The target is a KH domain-containing protein from an unclassified Pseudanabaena, possibly one domain of it: MPDYLALVKFLIEPLLDKPSALSLDCEKNSAGDRLRVRIAFDALDKGRVLGRYGRTIQAIRTVVTTAAQSANQVVHLDVYDPNPTEKHLNRENSEEPRSRSRSAPPPKRKSIE

The starting binder is a 117-residue nanobody: QVQLQESGGGLVEAGGSLRLSCLGSGLTDSLYNMGWFRQAPGKEREFVASINRRGSRTNYADSVKGRFTISRDNAKNTVYLQMSSLKPEDTAVYYCAGVYFPLTIVWGQGTQVTVSS

The two are predicted to dock like this:
């Protein structure tokens, strides 16, 4: 396992109210020079991990990217929020789903032109 | 502003034990996680162990579980790594690390541990 999982855990786990819910995994491409680290945590910890205006998660990305440069790798962090909603789905987007196409968890997309 | 200094490294035979110390100076109360990483020649720096500020939560890499113990003495601003049952593959430079103000990592300069077979 690349050290990136341990580094991410070292940075994030102390911020969490529910550290036991932290889930990390890493996927590497066929060439081995690009990695994707997926991060999931209890939805109640979302604000702690993201930080105001996303500043905390961006700082985490910066630390990890710097470490990756030293190893000649490119690492992408995906922070997964299984319940992005919050209390307000204003606008009747509920009527229609065009609003969820941005960051929705797409089952799988057909190619379109 | 926070500085970390490791000590206790050296040469030891396989099966032996060694205790590393990491002395903090400066505003060490602001460190909310501390730990040890190591880097062998030609390899990536890897996590070894961590301990939170109160000492109530520790984590270990699978490769060292049961053999290494991290602890801390806040009165002395020191974190320890007790290493036992050492193997040649534990040979590395060991670095102390701390995190404060959520994502500033401070590193020590490293101490060499060499385990001979």
């Amino acid at each position: 396992m690349p050290d990136y999982l341990a580094l991410v855990k070292f940075l994030i786990e102390p911020l969490l109210d529910k550290p036991s819910a932290l889930s990390l995994d890493c996927e590497k491409n066929s060439a081995g020079d690009r990695l994707r680290v997926r991060i999931a945590f209890d939805a109640l910890d979302k604000g702690r991990v993201l930080g105001r205006y996303g500043r905390t998660i961006q700082a985490i990305r910066t630390v990890v990217t710097t470490a990756a440069q030293s190893a000649n790798q490119v690492v992408h962090l995906d922070v997964y929020d299984p319940n992005p909603t919050e209390k307000h789905l204003n606008r009747e987007n509920s009527e229609e789903p065009r609003s969820r196409s941005r960051s929705a968890p797409p089952p799988k997309r057909k190619s379109i032109e | 502003q926070v500085q970390l200094q490791e000590s206790g490294g050296g040469l030891v035979e396989a099966g032996g034990s060694l205790r590393l110390s990491c002395l903090g100076s400066g505003l060490t109360d602001s460190l909310y996680n501390m730990g040890w990483f190591r880097q062998a020649p030609g390899k990536e720096r890897e996590f070894v162990a961590s301990i939170n500020r109160r000492g109530s939560r520790t984590n270990y890499a699978d490769s060292v579980k049961g053999r290494f113990t991290i602890s801390r003495d806040n009165a002395k601003n020191t974190v320890y790594l007790q290493m036992s049952s050492l193997k040649p593959e534990d040979t590395a430079v060991y670095y102390c690390a701390g995190v404060y103000f959520p994502l500033t990592i401070v590193w020590g300069q490293g101490t060499q541990v060499t385990v001979s077979s």

The site is a largely helical surface of the target, where hydrophobic F10, L11, P14, L15, A59 and I60 lie alongside charged K9 and E13. All three CDR loops of the binder touch it, as do framework residues F37 and F47. Numbering is sequential along each chain, with no antibody scheme applied. Every structure and binding effect here is a model's prediction, and experiments might show otherwise.

## Positions 33 and 59

What happens with N33->Y in CDR1 and N59->Q in CDR2?

Binding is predicted to diminish sharply from the starting design, and no reliable pose emerges. The binder's N33 hydrogen-bonds to the backbone of target F10 and packs against F10 and P14, while its N59 hydrogen-bonds to target K9 and E13. Longer side chains could spoil either arrangement, so neither swap can be singled out.

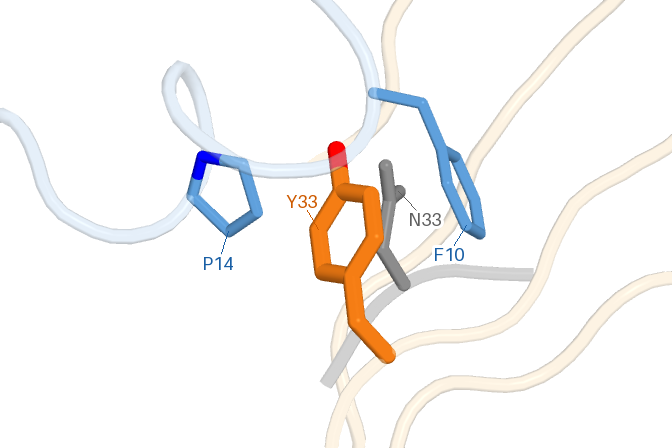
N33->Y is shown near target F10 and P14, with the old side chain gray, the new one orange and target residues blue. The close-ups each come from a single predicted structure, whose polar contacts are dashed; the description keeps to bonds found in a majority of the models.

## Position 57

How does R57->W in CDR2 fare?

It is predicted to be severely damaging. The arginine rests against target P19, whereas the tryptophan candidate finds no dependable placement. A broad, rigid ring may suit this spot less than a flexible, charged chain.

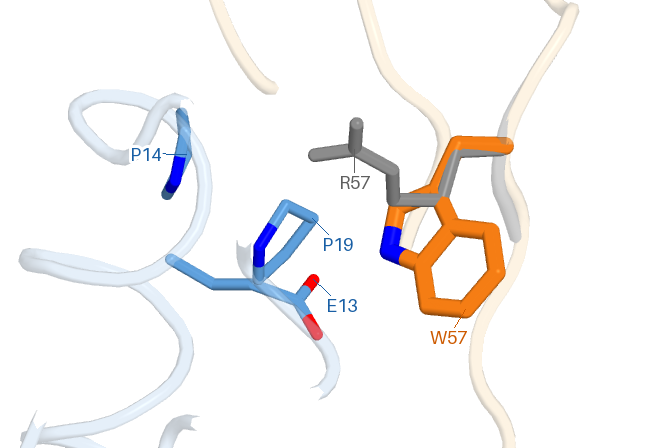
R57->W is laid onto the earlier pose, near target E13, P14 and P19.

## Positions 97 and 98

What do A97->D and G98->Y do to CDR3?

This candidate is predicted to bind far more weakly, and its pose is uncertain. The binder's A97 packs against target F10, and its G98 grazes the same ring. Burying a charge there could be costly, as could crowding in a tyrosine, but the two effects cannot be separated.

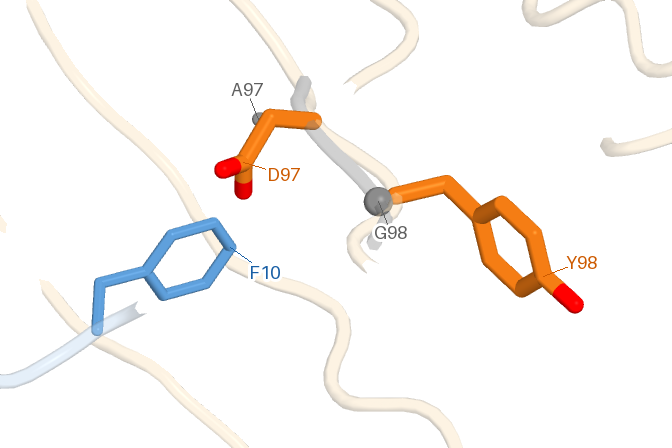
A97->D and G98->Y are laid onto the earlier pose, beside target F10.

## Position 32

What comes of Y32->L in CDR1?

The swap is predicted to boost binding, and this candidate becomes the running best. Tyrosine packs against target P14 and L15, while leucine keeps only P14. Elsewhere, the binder's R57 gains a salt bridge to target E13. The smaller side chain may let the binder settle in a way that favors this charge pair.

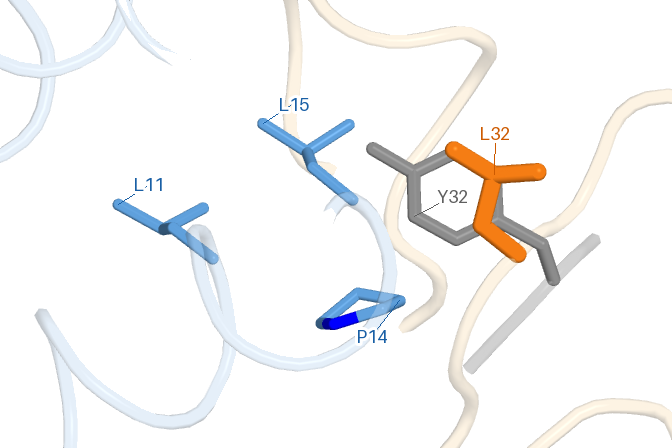
Y32->L is shown with target L11, P14 and L15.

## Position 57 with valine

With L32 in place, what does R57->V do?

Binding is predicted to diminish. Arginine now packs against target E13 and P19 as well as forming the salt bridge. Valine, short and uncharged, only brushes E13, and the lost reach and charge probably explain the decline.

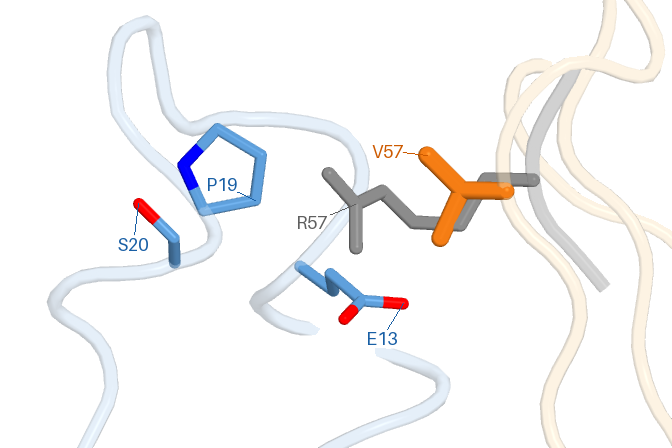
R57->V is shown with target E13, P19 and S20.

## Positions 34 and 57

How does M34->T in CDR1 work alongside R57->Y?

The pair is predicted to be damaging. Binder position 34 hardly meets target F10 with either side chain. Tyrosine at 57 still packs against target E13 and P19, but offers E13 a hydrogen bond in place of the salt bridge. In CDR3, L103 gains target I60 and P102 loses target T56. The missing charge is a plausible cause, though M34->T may contribute.

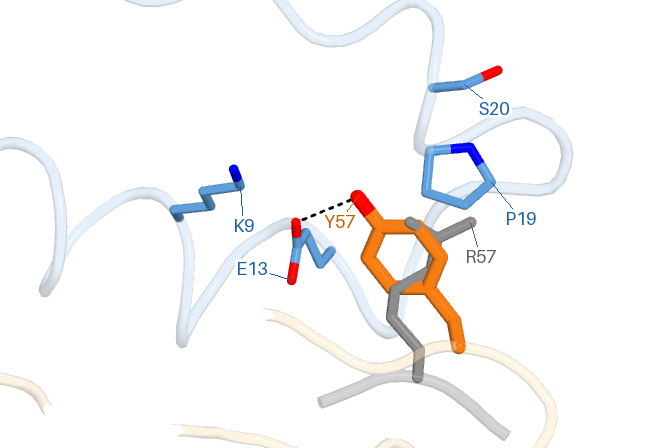
R57->Y is shown with target K9, E13, P19 and S20.

## Position 50

What is the effect of S50->W in CDR2?

Predicted binding falls steeply, and no trustworthy pose remains. The small serine lies directly against target F10, so tryptophan probably takes up room that the target's ring needs.

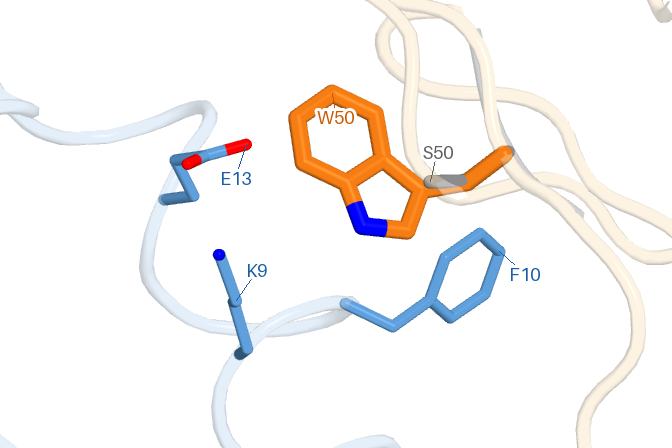
S50->W is laid onto the earlier pose, near target K9, F10 and E13.

## Position 102

How does CDR3 respond to P102->Y?

The candidate is predicted to bind more weakly. Proline packs against target T56, whereas tyrosine makes only glancing contact with target A59. The pose shifts, and the binder's L103 picks up target I60. The large ring may reposition the loop without finding a good surface of its own.

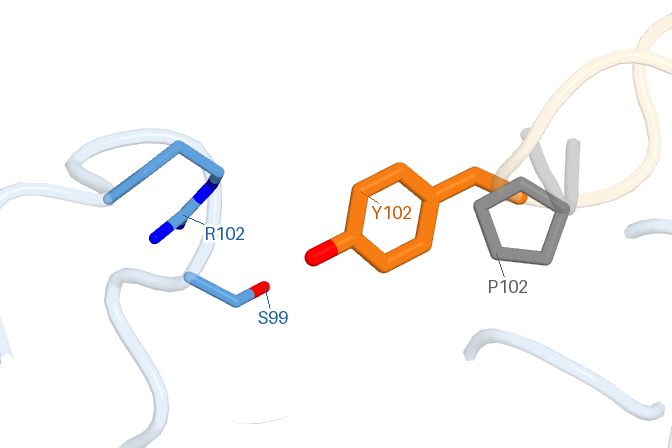
P102->Y is shown with the target's S99 and R102, with the old binder laid onto the new pose.

## Position 105

What follows from I105->E in CDR3?

This swap is predicted to diminish binding. Isoleucine packs against target F10, L11 and V63, and glutamate retains only V63. The binder's L103 gains target L15 and I60, while its P102 loses target T56. A carboxylate is likely a poor match for this hydrophobic patch.

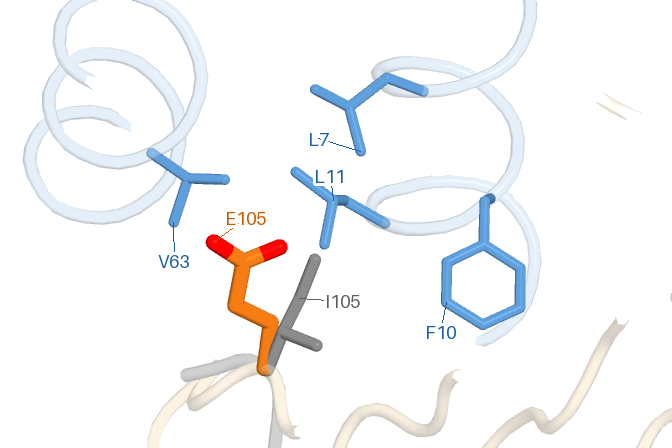
I105->E is shown with target L7, F10, L11 and V63.

## Positions 57 and 98

What if R57->V comes together with G98->M?

The combination is predicted to be tolerated, with little change, and is not carried forward. Valine again gives up the salt bridge to target E13, and methionine makes no lasting contact with the target. The binder's L103 gains target L11 and I60, while its P102 loses target T56. Since R57->V alone is predicted to weaken binding, G98->M appears to compensate, perhaps by reshaping CDR3.

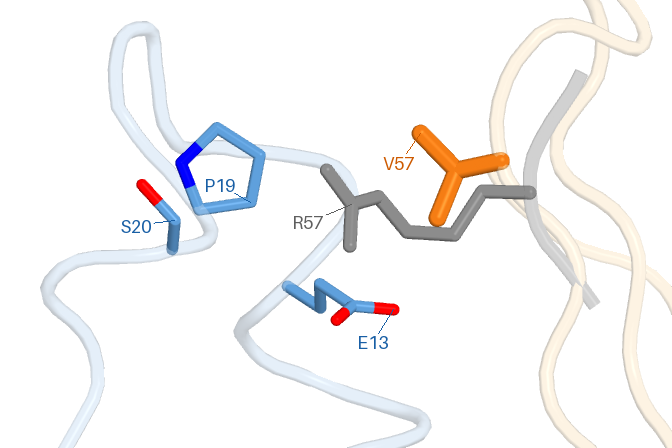
R57->V is shown with target E13, P19 and S20.

## Position 103

What does L103->M bring to CDR3?

It is predicted to be advantageous, and M103 joins L32 in the running best. Both side chains pack against target A59, so the contacts do not explain the gain. Methionine's flexible, unbranched chain may fit the hydrophobic surface more comfortably.

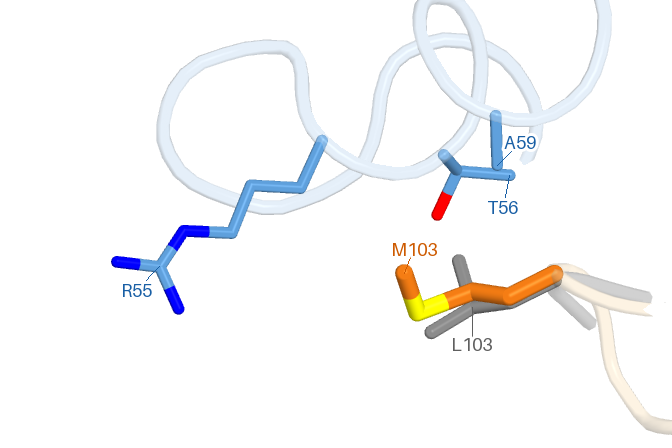
L103->M is shown with target R55, T56 and A59.

## Positions 29 and 102

How do D29->S in CDR1 and P102->S in CDR3 fare together?

The candidate is predicted to bind more tightly, so both swaps enter the running best. Binder position 29 has no consistent target contact before or after, and position 102 just skims target A59 either way. The binder even loses packing of E44 against target A71 and of A97 against target F10. These contacts leave the improvement unexplained, and neither swap can be credited alone.

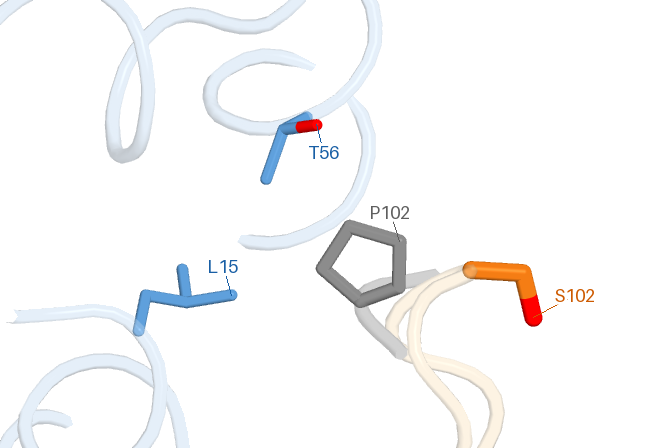
P102->S is shown with target L15 and T56.

## Position 53

What does R53->S change in CDR2?

Binding is predicted to diminish. Neither arginine nor serine keeps a hold on the target, so any effect is presumably indirect, perhaps through loop shape or overall charge.

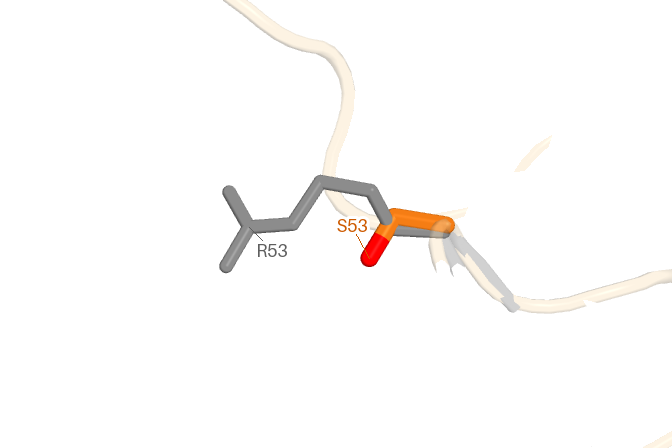
R53->S is shown with the old binder laid onto the new pose and no target residue near enough to draw.

## Position 52

What happens with N52->T, also in CDR2?

The swap is predicted to be very damaging. Asparagine has no stable target contact, and threonine only brushes target E13, which hardly accounts for so large a drop. The asparagine may support the loop in a way that a branched threonine cannot.

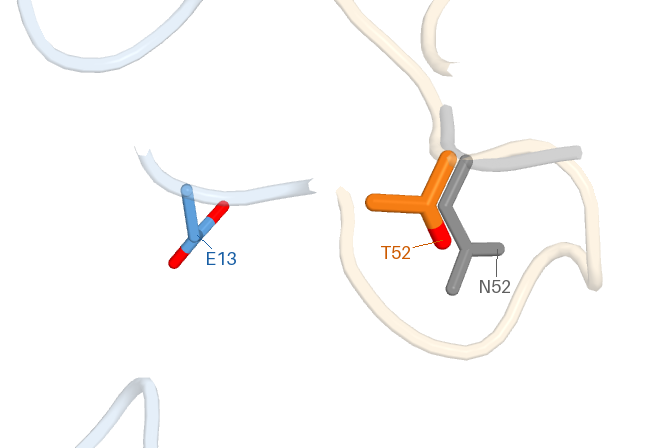
N52->T is shown beside target E13.

## Position 101

Where does F101->L in CDR3 lead?

It is predicted to leave binding essentially unchanged, and the running best keeps F101. Both side chains only graze target L15, suggesting that the aromatic ring adds little here.

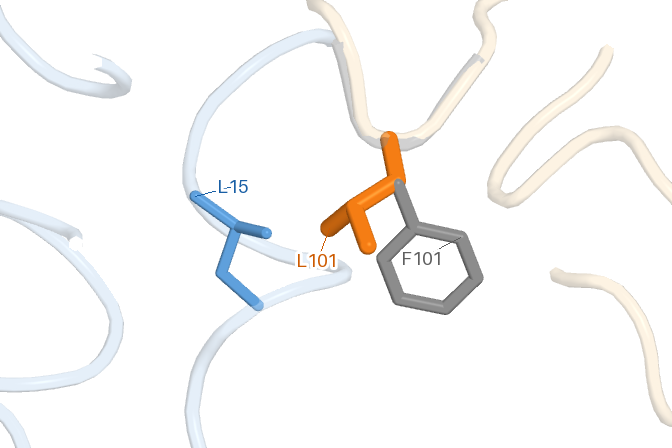
F101->L is shown beside target L15.

## Position 57 with tryptophan

How does R57->W behave in the current running best?

The candidate is predicted to bind much more weakly. This time tryptophan has a modelled pose, hydrogen-bonding to target E13 and packing against E13, P19 and S20. The salt bridge is gone, however, and broader packing apparently cannot replace what arginine provides.

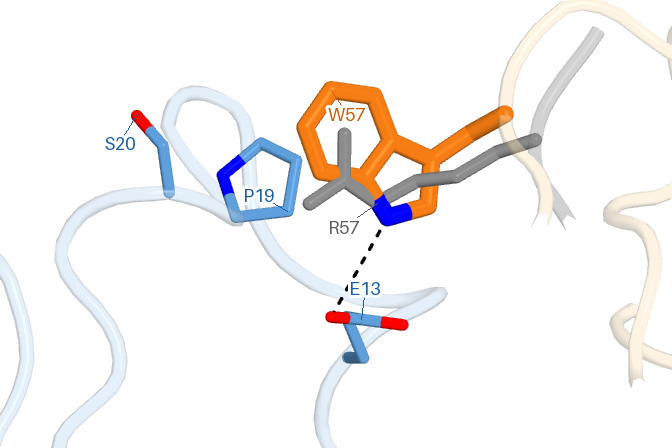
R57->W is shown with target E13, P19 and S20.

## Position 35

What results from G35->H in CDR1?

A large loss of binding is predicted, with no convincing pose. Glycine sits at the edge of contact with target F10. As at binder position 50, adding a ring probably fills space that F10 needs.

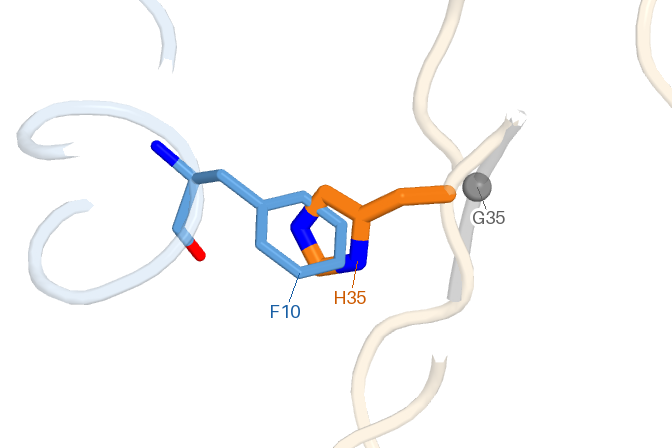
G35->H is laid onto the earlier pose, beside target F10.

## Position 57 with lysine

What is the outcome of R57->K?

The swap is predicted to diminish binding. Lysine keeps the salt bridge and packing with target E13, but loses target P19 and brings its positive charge close to target K9. Charge alone therefore seems insufficient, and arginine's length and flat guanidinium group probably matter too.

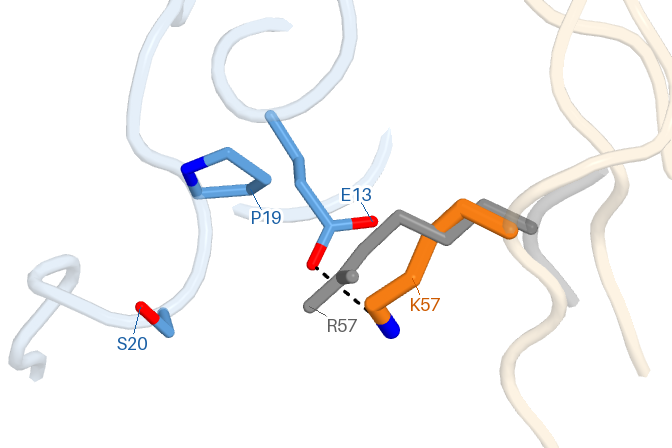
R57->K is shown with target E13, P19 and S20.

The best design overall carries D29->S, Y32->L, P102->S and L103->M. It is predicted to bind far more tightly than the starting nanobody, with a confidently modelled interface.

Its sequence is: QVQLQESGGGLVEAGGSLRLSCLGSGLTSSLLNMGWFRQAPGKEREFVASINRRGSRTNYADSVKGRFTISRDNAKNTVYLQMSSLKPEDTAVYYCAGVYFSMTIVWGQGTQVTVSS

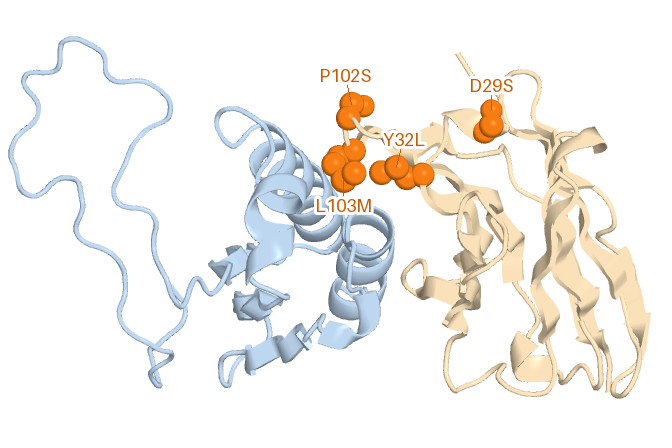
The whole final complex shows the target in pale blue and the binder in pale orange, with side chains that differ from the start as orange spheres.

So what does this target want from a binder? The predictions favor a close fit around target F10, supplied by the binder's N33, F37, S50 and V99, with N33 also hydrogen-bonding to its backbone. Binder positions 35 and 50 are best kept small, since a ring at either disrupts the modelled complex.

On the hydrophobic surface, the predictions favor leucine over tyrosine at binder position 32, against target P14. They also favor methionine at 103, which in the final design reaches target L11, L15, A59 and I60, and isoleucine over glutamate at 105, against target L11. The framework adds F47 against target A6 and E44 against target M1 and P2.

At the polar edge, the preferred residue is the binder's R57, which pairs with target E13 and rests on P19, while the binder's N59 hydrogen-bonds to target K9 and E13. Valine, tryptophan and lysine are each predicted to be poorer at 57. The predictions also favor keeping the binder's N52 and R53 despite their lack of steady contacts, retaining S29 and S102 as a pair, and avoiding tyrosine at 102.